Shaping a nanobody against a UBL3-like domain

Our starting design is a nanobody that rests mainly on its CDR2 and CDR3 loops against the target, a UBL3-like ubiquitin domain-containing protein from Trebouxiophyceae. Every structure and every effect on binding described here comes from computation, with no experiment behind it.

Target sequence: MGANEVAVRFRHTCGVDSGPYPFPLAASISSLKEKLLAEWPAEGPLAGERPASVAEIKLICSGKFLENNVVLGSLKHVLGEPGSDVVVTMHVVLRPPLPAKAPAAPKAKEPESKSCCCIS

Starting nanobody: QVQLVESGGGLVQAGGSLRLSCTASGYSISTASLAWYRQAPGKERELVAAISNLGSTRYADSVKGRFTISRDNTKNTVSLQMDSLKPEDTAVYYCNAMYFDFEAGTMYEFWGQGTQVTVSS

Backbone model:
């Protein structure tokens, strides 16, 4: 690994890891998503979850989603010293396909499983 | 605060079955990815089964065909049905949840306290 590179491992929500892959410190998060999509496995648990585009991919580091224009070198707190042998792990989550309600705004339940309703 | 509480562990003879359950409080699991891990004495914690926020499942090779992970979002529960149990399945089993808040741009991870499963021959 060169002094201006960092190895990134992608950890998917189904428990599978992709990589690690080397990236230059100048790489943007969008370029990481492009690499991840380009290397998406053709078989295994991930094959059925292949996103249609990088827009569906969210990368997470230290519990925060990373914006596309963020540059890897700007993540000093996670990367450590340049040229280290540390492999950075980022979580991968795919955005749901519809306008999902936020968990903090709980759906009015549709708990008809609960209430009663007398319907004809 | 999110809490994950496991139940269903215990002692069972080889060839038997157990169903582990993990109930979350504090947040809905509907946007979470959920997993069961286990750790036997002297070994590293290992993934047993996972179910992603999109519903995809994965199983460790050692449990495929014997274990089934499932989730019930209305009861806020993830379960692990364990059939054809073997002595090597003996371990402490842990529930894991990762919650994704797409509006806030944050992820939260929580672990249960674990439940002992002991399989005797």
């Amino acid at each position: 690994m060169g002094a201006n590179e960092v190895a990134v491992r992608f950890r998917h929500t189904c428990g599978v890891d992709s990589g690690p892959y080397p990236f230059p410190l100048a790489a943007s998060i969008s370029s990481l998503k492009e690499k991840l999509l380009a290397e998406w496995p053709a078989e295994g648990p991930l094959a059925g979850e292949r996103p249609a585009s990088v827009a569906e991919i969210k990368l997470i580091c230290s519990g925060k989603f990373l914006e596309n224009n963020v540059v890897l070198g700007s993540l000093k707190h996670v990367l450590g010293e340049p040229g280290s042998d540390v492999v950075v792990t980022m979580h991968v989550v795919l955005r749901p396909p519809l306008p999902a309600k936020a968990p903090a705004a709980p759906k009015a339940k549709e708990p008809e499983s609960k209430s009663c309703c007398c319907i004809s | 605060q999110v809490q994950l509480v496991e139940s269903g562990g215990g002692l069972v003879q080889a060839g038997g079955s157990l169903r582990l359950s993990c109930t979350a409080s504090g947040y809905s699991i509907s946007t979470a990815s959920l997993a069961w891990y286990r750790q036997a004495p002297g070994k590293e914690r290992e993934l047993v089964a996972a179910i992603s926020n999109l519903g995809s499942t994965r199983y460790a090779d050692s449990v495929k065909g014997r274990f089934t992970i499932s989730r019930d979002n209305t009861k806020n529960t993830v379960s692990l049905q364990m059939d054809s149990l073997k002595p090597e399945d003996t371990a402490v089993y842990y529930c894991n949840a990762m919650y994704f808040d797409f509006e806030a741009g944050t992820m939260y991870e929580f672990w249960g306290q674990g439940t002992q499963v002991t399989v005797s021959s």

Residues are numbered sequentially along each chain, not by an antibody scheme. In CDR3, Phe100 lies against the target's Thr13, Ile60 and Val93, and Phe102 sits among the target's Lys58, Phe65, Val93, Arg95 and Pro96. The binder's Gly105 and Met107 form backbone-to-backbone hydrogen bonds with target Phe65 and Gly63, respectively. In CDR2, Ala50 and Ser52 meet target Cys14, while Ser52 and Ser56 hydrogen-bond to target Glu49. CDR1 adds Ser33, against target Thr13.

Each round makes one or more swaps in the working design, meaning the best nanobody so far.

Round 1. What happens with Ser52→Met/Thr57→Ile/Phe100→Glu/Gly105→Asn, spread over CDR2 and CDR3? Result: the variant is a far poorer predicted binder, and the starting design stays. It has no reliable placement on the target, so we can reason only from the old contacts. Glutamate brings a charge to the spot facing the target's nonpolar Ile60 and Val93, and methionine lacks a hydroxyl to offer target Glu49. Both look costly, but no single swap can be blamed.

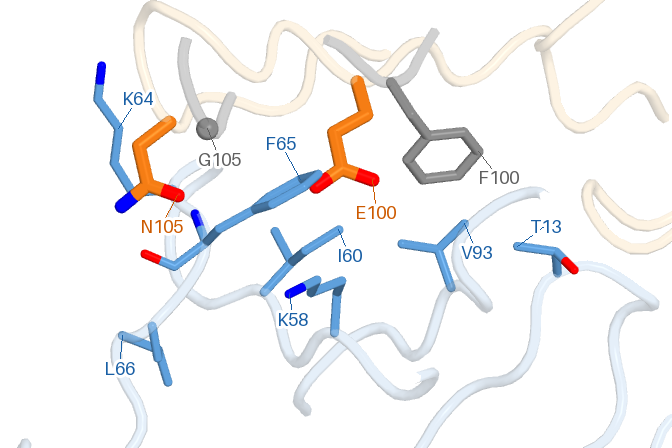
Phe100→Glu/Gly105→Asn laid onto the earlier pose near target Ile60, Phe65 and Val93, with old side chains gray, new ones orange and target residues blue. The close-ups each come from a single predicted structure, whose polar contacts are dashed; the text counts only contacts that most of the models share.

Round 2. How about Ser52→Thr/Ala104→Glu, again in CDR2 and CDR3? Result: this is a better predicted binder, and it becomes the working design. Threonine keeps serine's contacts with target Thr13 and Cys14 and its hydrogen bond to Glu49, while adding a methyl group. Binder position 104 makes no lasting contact before or after. The pose shifts: binder Arg58 gains a hydrogen bond to the backbone of target Cys14, Met98 reaches target Thr13, and Phe100 reaches target Phe65. That reseating may explain the gain, which belongs to the pair.

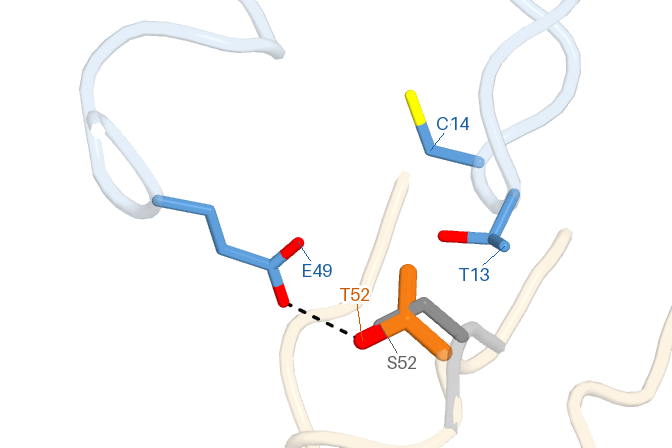
Ser52→Thr beside target Thr13, Cys14 and Glu49.

Round 3. What do you expect from Ser33→His/Thr52→Ser/Phe100→Leu/Gly105→Ala, involving all three CDRs? Result: a much poorer predicted binder, whose position on the target is uncertain. Serine at 52 was compatible with the starting pose, so suspicion falls on the others. Histidine may crowd target Thr13, leucine may not span the surface that the Phe100 ring covers, and alanine may disturb the backbone bond to target Phe65.

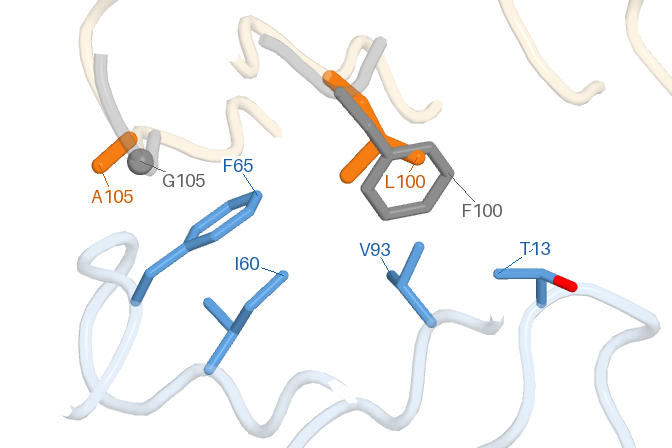
Phe100→Leu/Gly105→Ala with target Thr13, Ile60, Phe65 and Val93.

Round 4. What does Phe102→Leu do by itself in CDR3? Result: it makes a far poorer predicted binder, and no dependable pose emerges. The original ring touches the target's Lys58, Phe65, Val93, Arg95 and Pro96. Leucine is also hydrophobic, but smaller and not flat. Since this swap stands alone, we can infer that the site wants the ring's size or shape as well as its greasiness.

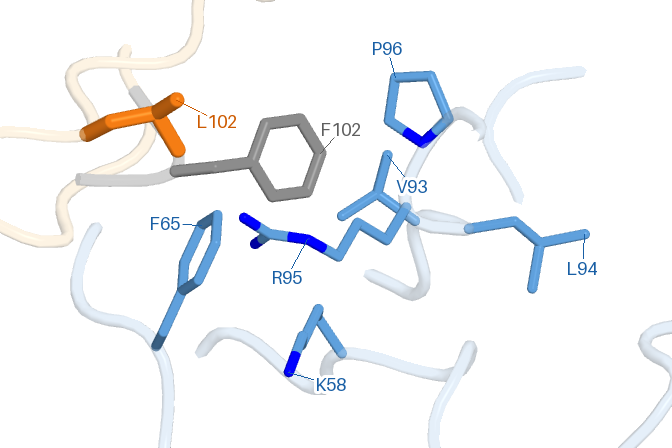
Phe102→Leu laid onto the earlier pose among target Lys58, Phe65, Val93, Arg95 and Pro96.

Round 5. And the CDR3 pair Phe102→Leu/Gly105→Gln? Result: this too is a far poorer predicted binder than the working design, with no trustworthy placement. Glutamine adds a side chain where the binder's backbone bonds to target Phe65. However, Leu102 alone already causes a large drop, so we learn only that glutamine does not rescue it.

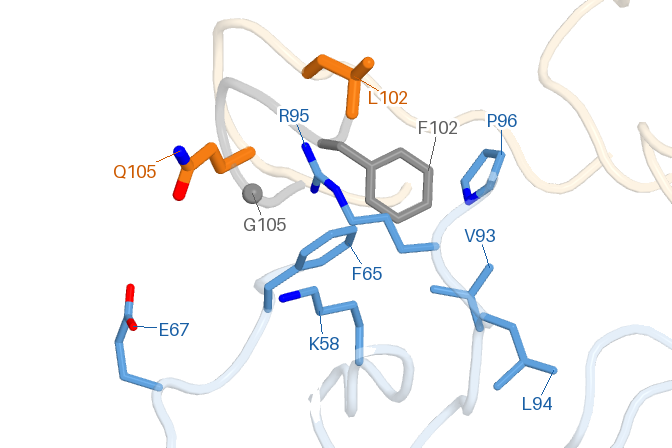
Phe102→Leu/Gly105→Gln on the earlier pose, near target Lys58, Phe65 and Glu67.

Round 6. Where does Met98→Asn/Gly105→Ala, also in CDR3, take us? Result: to a much poorer predicted binder that cannot be placed with confidence. Met98 rests on target Thr13, and asparagine is shorter and more polar. Glycine allows backbone angles that alanine disfavors, and the loop may need them to pair with target Phe65. Either swap could be responsible.

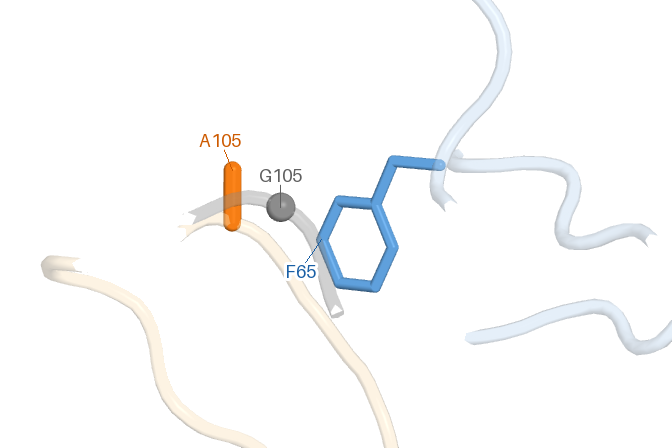
Gly105→Ala on the earlier pose, next to target Phe65.

Round 7. How does Ala50→Ile in CDR2 fare? Result: it is a poorer predicted binder and is set aside. Isoleucine still touches target Cys14, but its neighbors readjust. Binder Thr52 loses its hydrogen bond to target Glu49, and binder Asn53 loses one to the backbone of target Leu94. Ser33 trades packing on target Thr13 for a bond to its backbone, and Met98 gains contact with target His91, without making up the difference. The extra bulk probably nudges CDR2 out of place.

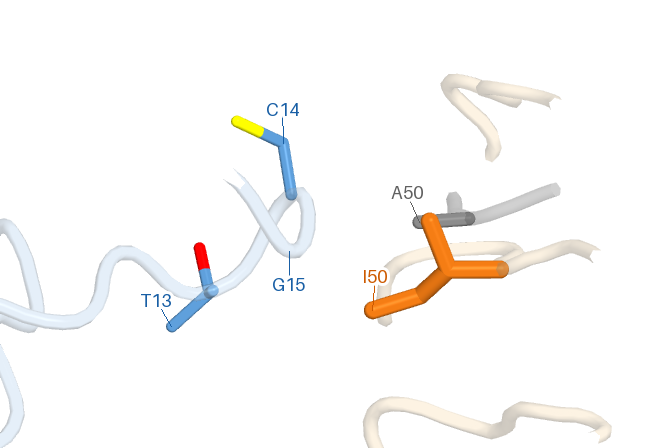
Ala50→Ile beside target Thr13, Cys14 and Gly15.

Round 8. What follows from Phe100→Arg/Phe102→Pro in CDR3? Result: the variant is a far poorer predicted binder, lacking any convincing pose. Both rings that cover target Phe65 and Val93 are gone. Arginine brings charge to a largely nonpolar patch, and proline offers less surface while restricting the backbone, so both packing and loop shape may suffer.

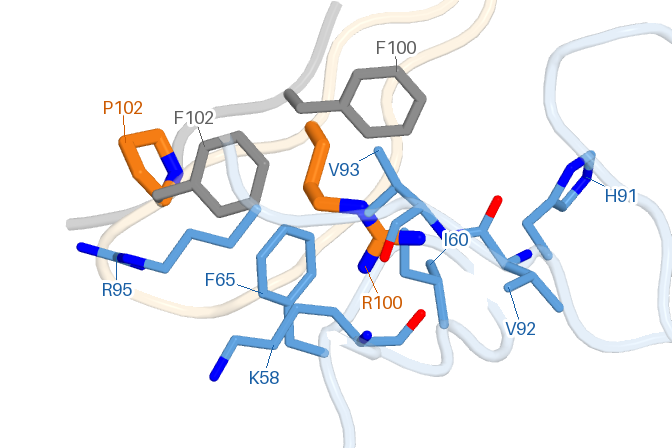
Phe100→Arg/Phe102→Pro on the earlier pose, facing target Lys58, Ile60, Phe65 and Val93.

Round 9. What if the CDR3 swaps are Phe100→Arg/Thr106→Leu? Result: again we get a far poorer predicted binder with an unresolved placement, although Phe102 remains. Arginine seems a poor match for target Ile60 and Val93, especially with the target's positive Lys58 nearby. But binder Thr106, which leans on target Lys64, changes too, so the cost cannot be apportioned.

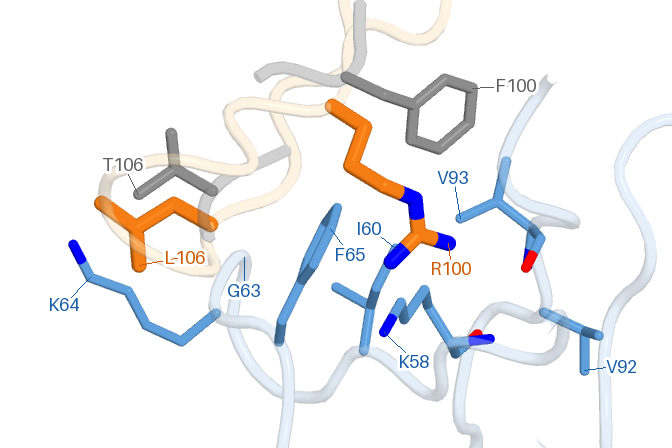
Phe100→Arg/Thr106→Leu on the earlier pose, with target Ile60, Lys64, Phe65 and Val93.

Round 10. What would you predict for Gly55→Arg/Gly105→Pro, in CDR2 and CDR3? Result: a far poorer predicted binder, for which no reliable complex is found. Gly55 has no regular contact with the target, whereas Gly105 bonds to the backbone of target Phe65. Proline is rigid and has no amide hydrogen, so it plausibly disrupts that pairing. Losing glycine at 55 could also distort CDR2.

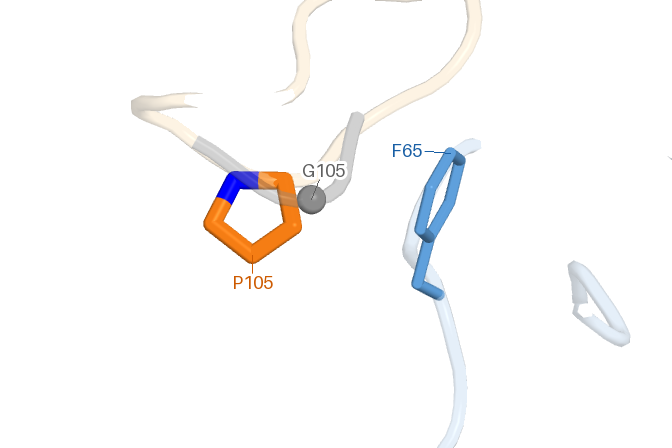
Gly105→Pro on the earlier pose, beside target Phe65.

Round 11. How does CDR3 take Phe102→Gln/Gly105→Phe? Result: this is a much poorer predicted binder, and its pose is uncertain. A polar side chain replaces the ring lying on target Val93 and Pro96, and a ring appears where the loop runs close to target Phe65. An aromatic group at this other position apparently cannot stand in for Phe102.

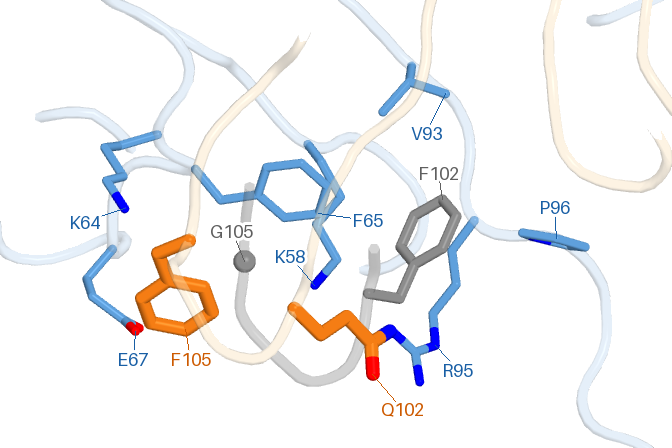
Phe102→Gln/Gly105→Phe on the earlier pose, near target Lys58, Phe65, Val93 and Pro96.

Round 12. What comes of Ser33→Ala in CDR1? Result: a better predicted binder, which becomes the working design. Alanine sits against target Thr13 as serine does, and binder Phe102 picks up contact with target Leu94. The hydroxyl seems dispensable, perhaps because a small nonpolar group is easier to bury beside threonine's methyl.

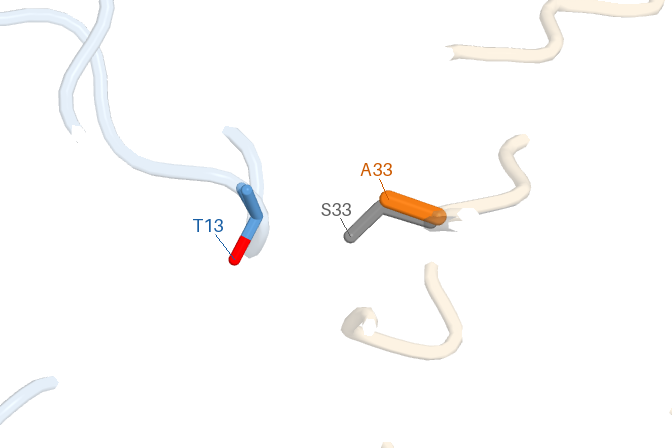
Ser33→Ala next to target Thr13.

Round 13. What about Asn53→Thr/Asp101→Glu, in CDR2 and CDR3? Result: the pair yields a far poorer predicted binder. Asn53 hydrogen-bonds to the backbone of target Leu94, but threonine makes no persistent contact. Binder Leu54 also comes away from target Leu94 and Pro96, and Thr52 from target Thr13. Either acid at 101 only grazes target Phe65, so the loosening of CDR2 is the likelier cause, though neither swap is tested alone.

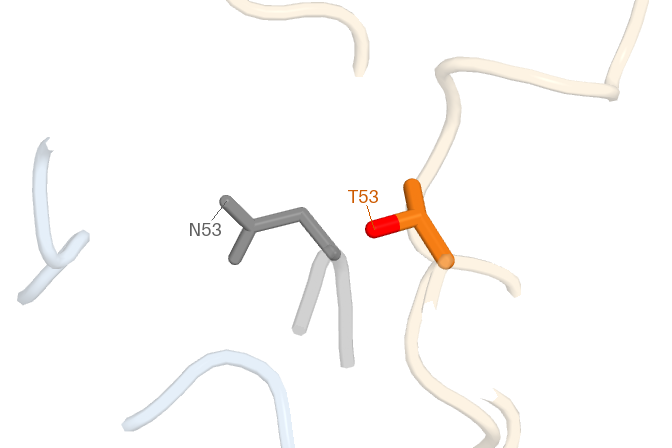
Asn53→Thr, with the old binder laid onto the new pose and no target residue near enough to draw.

Round 14. What is the effect of Tyr108→Asp in CDR3? Result: the variant is about as good a predicted binder, and the working design keeps its tyrosine. Neither side chain holds a contact with the target, which probably explains why so large a chemical change matters so little.

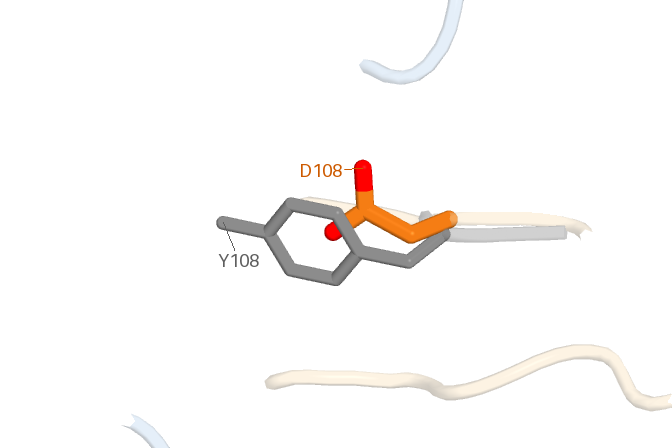
Tyr108→Asp, with the old binder laid onto the new pose and no target residue in drawing range.

Round 15. How does Leu54→Ile in CDR2 compare? Result: it is a far poorer predicted binder. Leucine spans target Glu49, Leu94 and Pro96, while isoleucine keeps only Glu49. Binder Thr52 also loses its packing against target Glu49, and Phe102 its contact with target Leu94. The two side chains are isomers, so shape is the likely issue: leucine branches farther from the backbone, which may let it bridge these parts of the target.

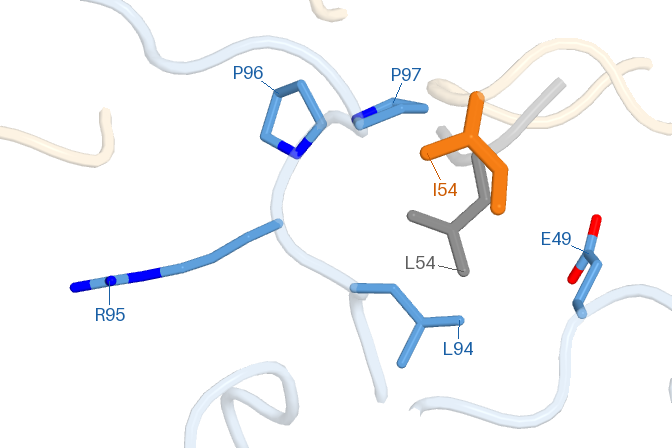
Leu54→Ile, with the old binder laid onto the new pose, near target Glu49, Leu94 and Pro96.

Round 16. What do Thr31→Asn/Arg58→Asn/Tyr99→Phe/Tyr108→Asp do across the three CDRs? Result: they give a better predicted binder, and all four enter the working design. Asn58 keeps arginine's hydrogen bond to the backbone of target Cys14 and its contact with Pro45, but no longer packs against target Cys14 or Val16. The other three positions have no lasting target contact either way, and binder Phe100 loses touch with target Phe65. The contacts do not explain this gain.

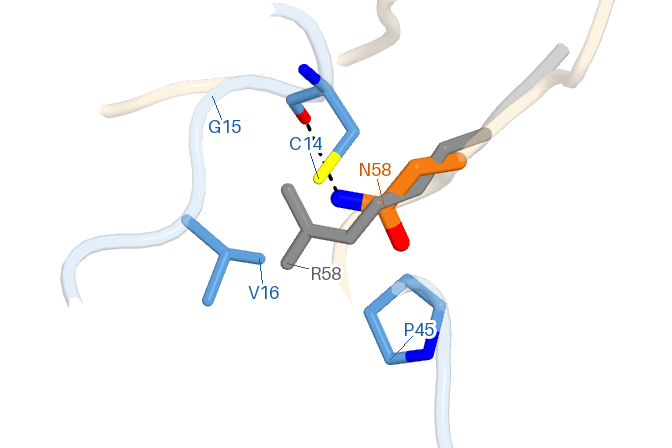
Arg58→Asn with target Cys14, Gly15, Val16 and Pro45.

Round 17. How do Ser30→Arg/Thr52→Ser/Thr57→Pro/Met98→Leu, also across the three CDRs, turn out? Result: the variant is a comparable predicted binder, so the working design stands. Ser52 still meets target Thr13 and Cys14 and bonds to Glu49. Position 30 stays out of contact, Pro57 just brushes target Pro45, and Leu98 gives up target Thr13 for a glancing touch on His91. Binder Asn53 gains a hydrogen bond to target Thr13 and Phe100 regains target Phe65, so small gains and losses may cancel.

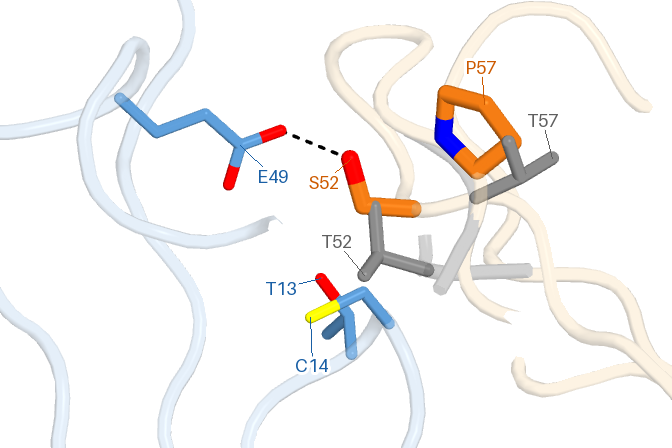
Thr52→Ser/Thr57→Pro with target Thr13, Cys14 and Glu49.

The best design overall is the one from round 16, a far better predicted binder than the start, with a confidently modelled interface. It carries Thr31→Asn/Ser33→Ala/Ser52→Thr/Arg58→Asn/Tyr99→Phe/Ala104→Glu/Tyr108→Asp.

Final nanobody: QVQLVESGGGLVQAGGSLRLSCTASGYSISNAALAWYRQAPGKERELVAAITNLGSTNYADSVKGRFTISRDNTKNTVSLQMDSLKPEDTAVYYCNAMFFDFEEGTMDEFWGQGTQVTVSS

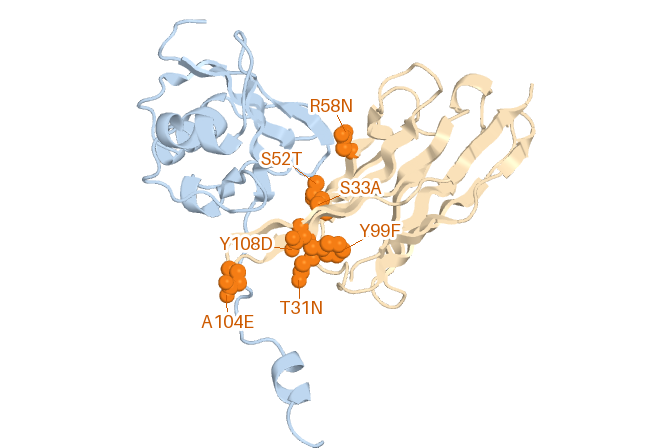
The final complex, with the target pale blue, the binder pale orange and side chains that differ from the start as orange spheres.

So what does this target want from a binder? In CDR3, the predictions favor phenylalanines at 100 and 102 over the target surface around Ile60, Phe65 and Val93, with Gly105 and Met107 bonding to the target's backbone. The evidence is most direct for Phe102. Every variant altering Phe100 or Gly105 is also a far poorer predicted binder, but each carries other swaps.

Against target Thr13 and Cys14, the predictions favor small side chains: alanine at binder positions 33 and 50, and threonine or serine at 52, whose hydroxyl can join Ser56 in bonding to target Glu49. They also favor Asn53 for reaching the backbone of target Leu94, and Leu54 for bridging target Glu49, Leu94 and Pro96. At binder position 58, asparagine and arginine can both bond to the backbone of target Cys14.

Binder positions without steady contact, such as 30, 31, 99, 104 and 108, appear to have room for change. The predictions argue against bulk at 50, isoleucine at 54 and loss of the ring at 102, and, less directly, against charge at 100 or a side chain at 105. Even swaps that look conservative can carry a large predicted cost where the fit depends on shape.